The target is a DUF4625 domain-containing protein from Cytophagales.

Target sequence: MNTKTENPYLMKHTYYTFFFAMLICNACSVGVKKDLGTGLFHTVSGFSVDEVLLVGPDNQTKSDNVVNFNSTVAIVAQGLRGYELKEGKAFPGLMLQVTDGSGTAVINEADLFANTEGYSPEDASIIRGTVTVGAPMKAGETYHVKMRIWDKNKIETELTAEIDIKVKE

Starting binder sequence: SEEEIEELFMELMELQLIFMGIFAALMAVAREIKDLSSSDVERIRELEEEADELEERMEETQAKMQETQAELMEKMEEAQ

Predicted structure:
Amino acid sequence: MNTKTENPYLMKHTYYTFFFAMLICNACSVGVKKDLGTGLFHTVSGFSVDEVLLVGPDNQTKSDNVVNFNSTVAIVAQGLRGYELKEGKAFPGLMLQVTDGSGTAVINEADLFANTEGYSPEDASIIRGTVTVGAPMKAGETYHVKMRIWDKNKIETELTAEIDIKVKE
Amino acid sequence: SEEEIEELFMELMELQLIFMGIFAALMAVAREIKDLSSSDVERIRELEEEADELEERMEETQAKMQETQAELMEKMEEAQ
């Protein structure tokens, strides 16, 4: 004999418990792209983005990964959307790391927006990670640049970007 | 009805597993693209096309999950 009579409060609690667990994945989105000229690789999760570009000192989009010593280069995310707003403001985080060929960090900034009070969504839609290429970096060497943008109000919402840059003598 | 609630819950569990499988596949494709030289143009294009297809399937699965969740909530409220 198989009886199906169960405690109704336990069944409702079980449904509610499983229902809440299933809400975890509702807002996940992912994009992946590699720039064939520069090798700039990015992934985006939770955010949407129009472009991720490597930009030179005159704010021109670069088509290669070669940077002059005593110059600057930046990774720029444009059209970044998807922040969880608080009182109409976005709260981005920005990590920037540059490592040499042995994996030793020459720049290691955990959060370039650590002490910010929030930005309009329009201002936060453009995020720039700028690398000043000079001492202690050396001409003729290759450096790995890693950038992470996240939403401080929803930390799994992020964009990561990575590229090798070659420093020209 | 309780039967409808159970059926919707089981459908939602199945969709969650499908979503997790698509997500895992997308992460594997992303890792492969990351590791390729930018000179591997044809392979990168193939993988990015595969990633686009997986992303579309993930969005479709998410849409079905949202629809199923809304229906489940409606049936649970009717049962109160």

The structures and binding effects described here, however plausible, are all computed rather than measured.

## Step 1: positions 38 and 44

The variant with lysine in place of Ser38 and methionine in place of Ile44, set against the starting design, is predicted to bind far more weakly. Both original residues rest against target Leu36, and Ile44 also meets target Lys34. The variant cannot be placed reliably, perhaps because longer side chains crowd this site, and the starting sequence remains the working design.

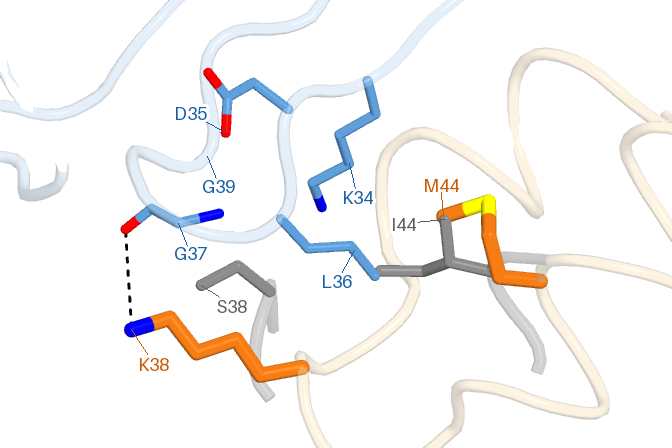
Lysine in place of Ser38 and methionine in place of Ile44 near target Lys34 and Leu36, with old side chains gray, new ones orange and target residues blue. These views use one predicted model apiece and draw its polar contacts as dashes; the description keeps to bonds found in a majority of the models.

## Step 2: positions 26 and 33

With isoleucine in place of Leu26 and valine in place of Ile33, predicted engagement of the target intensifies. Ile26 maintains contact with target Val30. Val33 keeps its predecessor's backbone hydrogen bond to target Lys34 and contact with Phe41, and adds Val32. Binder Glu55 also gains a contact with target Ser29 and a hydrogen bond to the Val30 backbone. The pair may seat the binder more closely along this target strand, and both are carried forward.

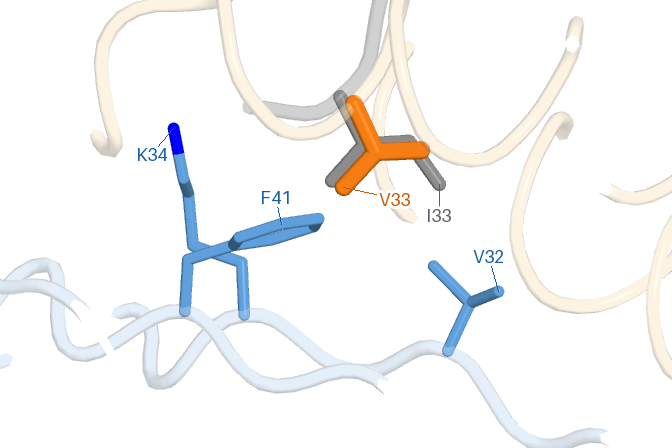
Valine in place of Ile33, with target Val32, Lys34 and Phe41.

## Step 3: positions 35 and 48

After introducing phenylalanine in place of Asp35 and arginine in place of Glu48, the modelled interface is far less stable. Asp35 only grazes target Lys34, but Glu48, in the second helix, forms a salt bridge with target Lys33 and a hydrogen bond to the Lys34 backbone. Arginine would bring positive charge to these lysines, which may explain why no dependable binding arrangement emerges. The pair is dropped.

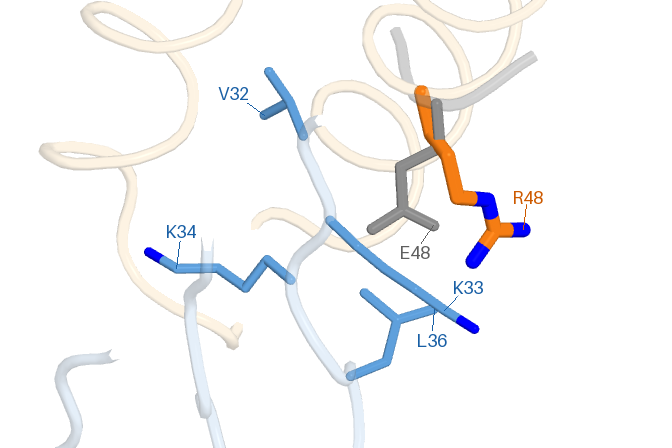
Arginine in place of Glu48, with target Val32, Lys33, Lys34 and Leu36.

## Step 4: positions 26 and 48

The variant with valine in place of Ile26 and lysine in place of Glu48 is a far weaker predicted binder than the working design. Val26 still meets target Val30. Lys48 lies against target Val32 and Lys33 but makes neither the salt bridge nor the hydrogen bond, and binder Glu55 loses its contacts with target Ser29 and the Val30 backbone. Proximity apparently cannot replace the carboxylate's interactions, and neither substitution is kept.

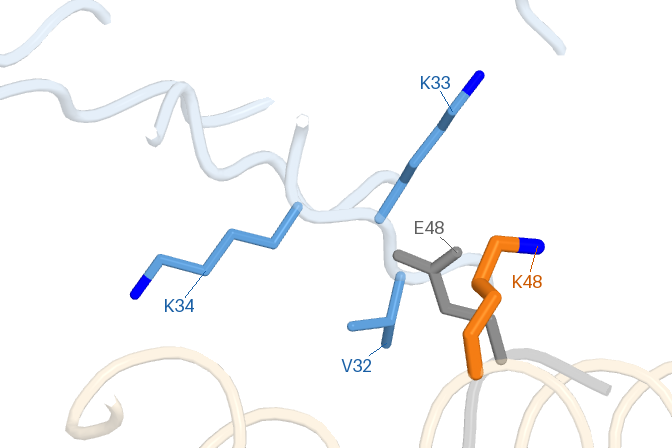
Lysine in place of Glu48, with target Val32, Lys33 and Lys34.

## Step 5: positions 13 and 72

With lysine in place of Met13 and valine in place of Leu72, predicted engagement persists essentially unchanged. The original residues touch target Phe18 and Phe19, respectively, whereas neither replacement holds a consistent contact. The binder shifts, gaining contacts with target Tyr16, Leu23 and Val32 while losing others at Tyr15 and Ser29. This exchange may offset the losses, and the working design stands.

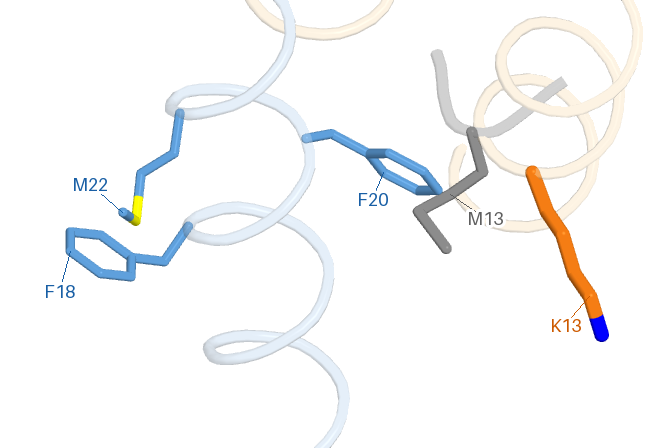
Lysine in place of Met13, with target Phe18, Phe20 and Met22.

## Step 6: positions 19 and 58

The interface with methionine in place of Phe19 and asparagine in place of Met58 is predicted to be about as stable as before. Binder Phe19 lies against target Asn26, which methionine merely brushes. Asn58 trades contacts with target Ser29 and Val30 for a hydrogen bond to the Cys28 backbone, suggesting that this position can use polar as well as nonpolar chemistry. The pair is not retained.

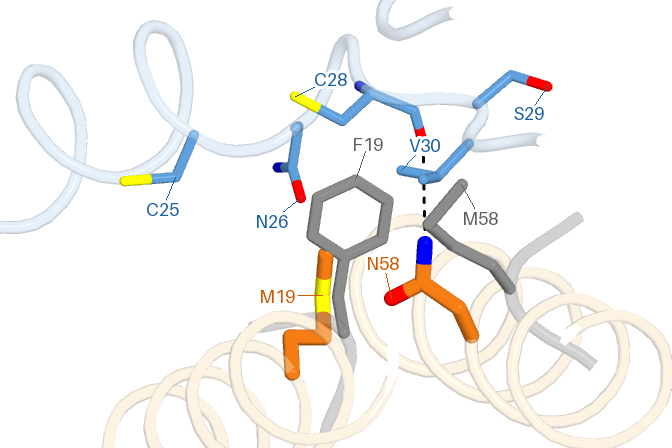
Asparagine in place of Met58 and methionine in place of Phe19, with target Cys25, Asn26, Cys28, Ser29 and Val30.

## Step 7: positions 41 and 77

Set against the working design, the variant with proline in place of Val41 and alanine in place of Glu77 is a weaker predicted binder. Position 41 still touches target Leu36, and position 77 has no lasting contact in either form. The binder nevertheless moves, gaining target Ile24 but losing first-helix contacts with Tyr15, Phe18 and Met22. Proline's constrained backbone may alter how the second helix sits. Both substitutions are discarded.

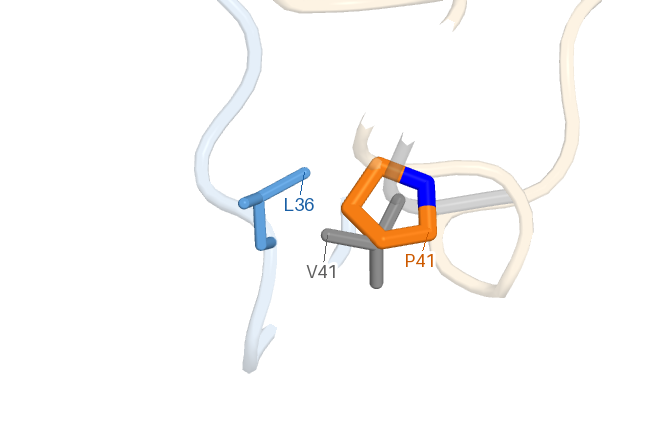
Proline in place of Val41, with target Leu36.

## Step 8: positions 35 and 48

With leucine in place of Asp35 and arginine in place of Glu48, computed engagement wanes sharply. As in step 3, the binder finds no reliable placement. Changing the hydrophobic residue at 35 brings no rescue, consistent with the lost salt bridge to target Lys33 being the main cause, although both variants also lack Asp35. The working design is unchanged.

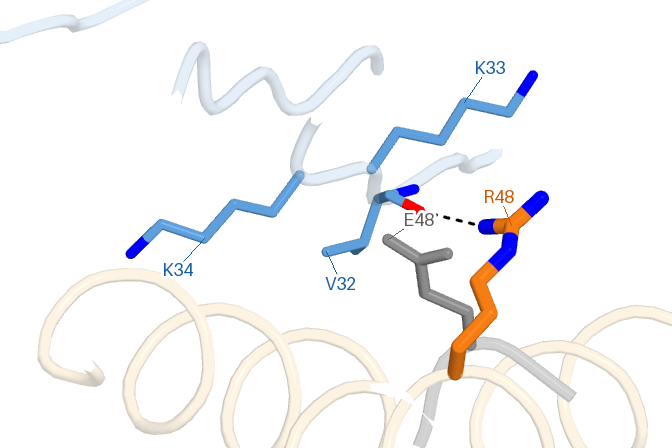
Arginine in place of Glu48, with target Val32, Lys33 and Lys34.

## Step 9: positions 33 and 48

The interface with alanine in place of Val33 and glycine in place of Glu48 is predicted to be far less stable, and no convincing complex forms. Alanine offers less surface to target Val32 and Phe41, while glycine removes the carboxylate and can loosen a helix. With no positive charge added, repulsion alone seems insufficient to explain the losses involving position 48. Neither substitution is kept.

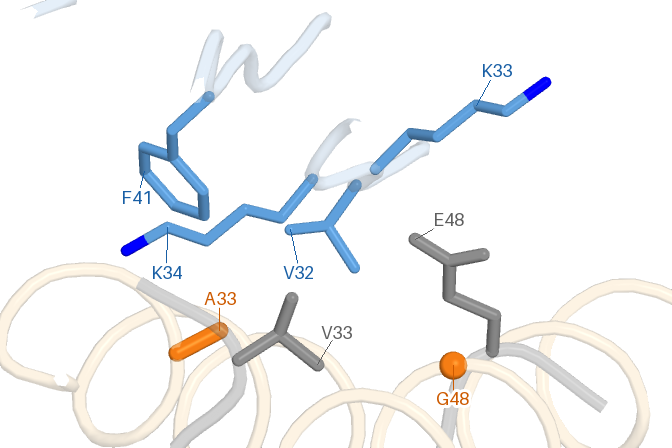
Alanine in place of Val33 and glycine in place of Glu48, with target Val32, Lys33, Lys34 and Phe41.

## Step 10: positions 9 and 27

The variant with leucine in place of Phe9 and proline in place of Met27 is predicted to bind about as well as the working design. Leu9 keeps target Phe19 but lets go of Tyr15, and Pro27 gives up a faint contact with target Val30. These contacts appear dispensable, though they do not explain why a proline within the first helix is tolerated. The pair is set aside.

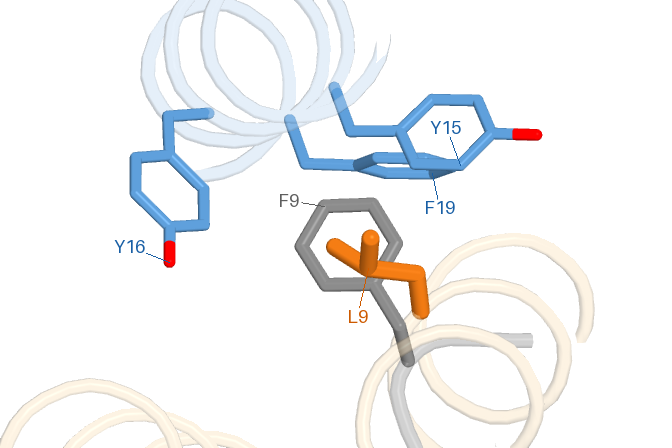
Leucine in place of Phe9, with target Tyr15, Tyr16 and Phe19.

## Step 11: positions 48 and 55

With aspartate in place of Glu48 and arginine in place of Glu55, predicted engagement falls steeply, leaving no trustworthy placement. Aspartate preserves the charge but may be too short to reach both target Lys33 and the Lys34 backbone. Arginine could equally disturb the site at target Ser29 and Val30, where Glu55 makes a backbone hydrogen bond. The effects cannot be separated, and both substitutions are dropped.

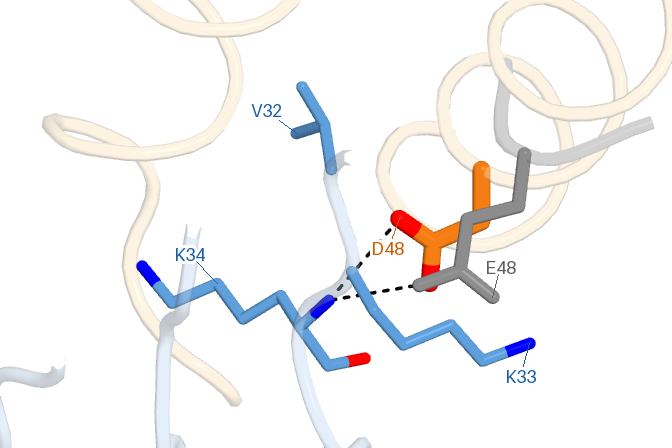
Aspartate in place of Glu48, with target Val32, Lys33 and Lys34.

## Step 12: positions 55 and 58

After introducing isoleucine in place of Glu55 and leucine in place of Met58, the modelled interface is more stable. Ile55 replaces the hydrogen bond and the target Ser29 contact with a nonpolar contact to Val30, which Leu58 touches only lightly. Contacts elsewhere with target Met22, Val30 and Val32 diminish, so the gain is not one of broader coverage. Sparing a glutamate partial burial beside a valine may help. The pair enters the working design.

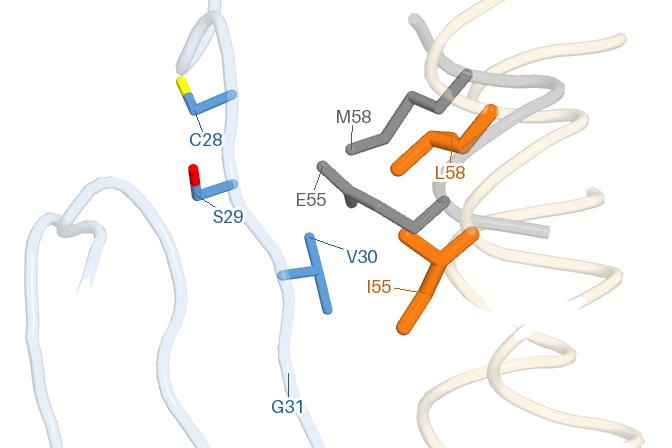
Isoleucine in place of Glu55 and leucine in place of Met58, with target Cys28, Ser29, Val30 and Gly31.

## Step 13: positions 26 and 36

The variant with leucine in place of Ile26 and valine in place of Leu36 is a far weaker predicted binder than the working design. Leu26 meets target Val30 more fully, while binder Phe23 loses it. Val36, in the binder's loop, keeps the backbone hydrogen bond to target Lys34. These modest changes do not explain so large a decline, and the pair is discarded.

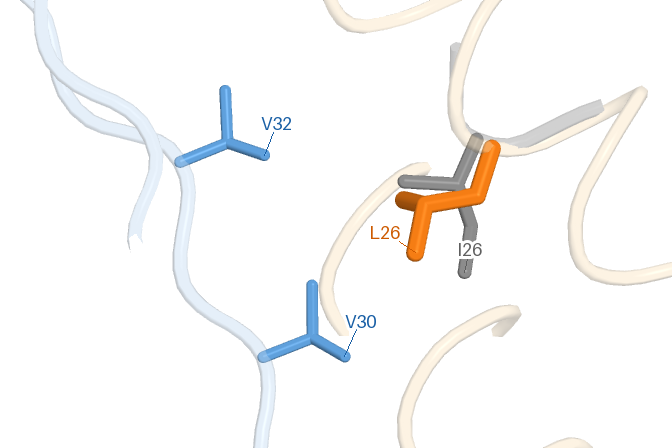
Leucine in place of Ile26, with target Val30 and Val32.

## Step 14: positions 23 and 34

With tyrosine in place of Phe23 and arginine in place of the binder's Lys34, predicted engagement intensifies. Tyr23 retains target Val30 and adds a hydrogen bond to Ser45, presumably through its hydroxyl. Arg34 preserves the backbone hydrogen bond to target Lys34 and the Phe41 contact, and also reaches the acidic Glu162. Either substitution could account for the gain, and both are carried forward.

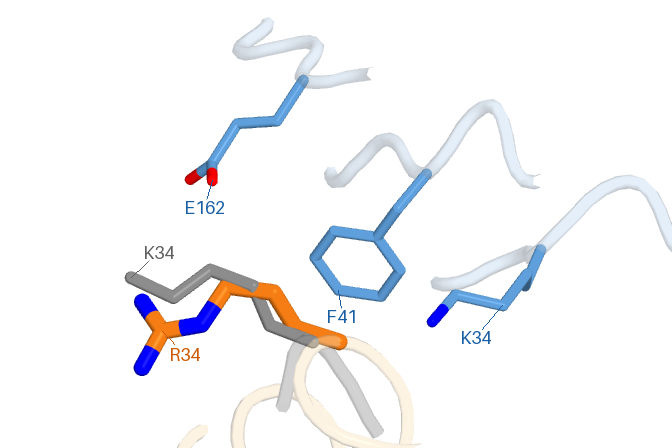
Arginine in place of binder Lys34, with target Lys34, Phe41 and Glu162.

## Step 15: positions 44 and 65

The interface with valine in place of Ile44 and phenylalanine in place of Met65 is predicted to be about as stable as before. The shorter Val44 keeps target Leu36 but no longer reaches Lys34, and Phe65 lacks methionine's contact with target Cys25. Neither lost contact appears essential, and the working design stands.

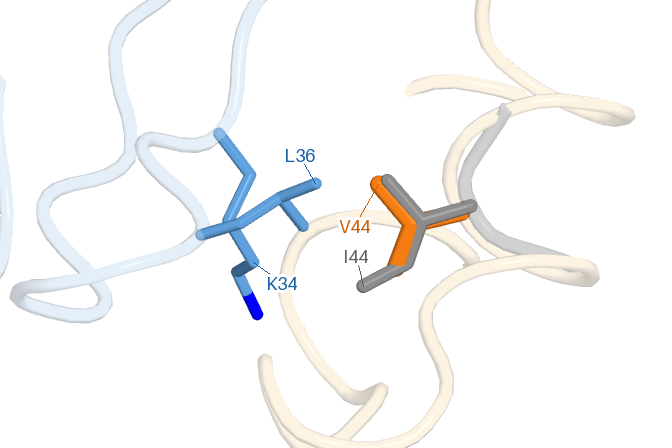
Valine in place of Ile44, with target Lys34 and Leu36.

## The resulting design and the target's preferences

The best design is that of step 14, which carries Tyr23, Ile26, Val33, Arg34, Ile55 and Leu58. It is predicted to bind far better than the starting design, through a confidently modelled interface.

Final binder sequence: SEEEIEELFMELMELQLIFMGIYAAIMAVAREVRDLSSSDVERIRELEEEADELIERLEETQAKMQETQAELMEKMEEAQ

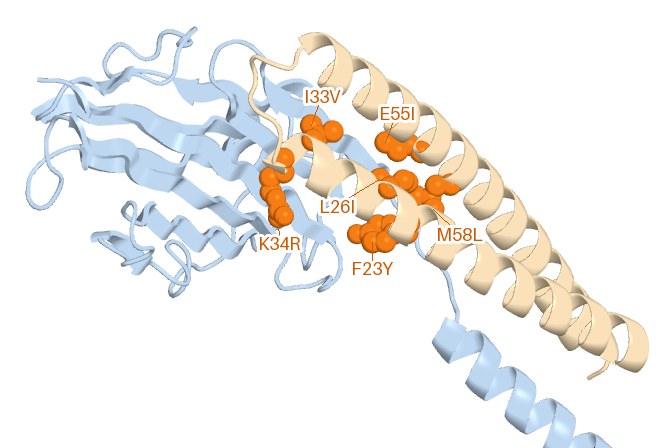
The whole final complex, with the target pale blue, the binder pale orange and side chains that differ from the start as orange spheres.

The predictions favor a binder anchored along the target strand from Val30 to Lys34. Glutamate at binder position 48 pairs with target Lys33 and the Lys34 backbone, which binder residues 33, 34 and 36 also hydrogen-bond through their own backbones. Around this polar anchor, the favored side chains are valine at 33 against target Phe41, arginine at 34 toward Glu162, and aliphatic residues at 41 and 44 against Leu36. Target Val30 is best served by isoleucine at 55, leucine at 58 and tyrosine at 23, which also reaches Ser45. Contacts with the target's aromatic helix, made by binder positions such as 9, 13 and 72, appear more forgiving.

The predictions chiefly disfavor replacing Glu48, since every variant lacking it fares far worse, although each carries a second substitution. They also caution against three pairs: lysine at 38 with methionine at 44, proline at 41 with alanine at 77, and leucine at 26 with valine at 36.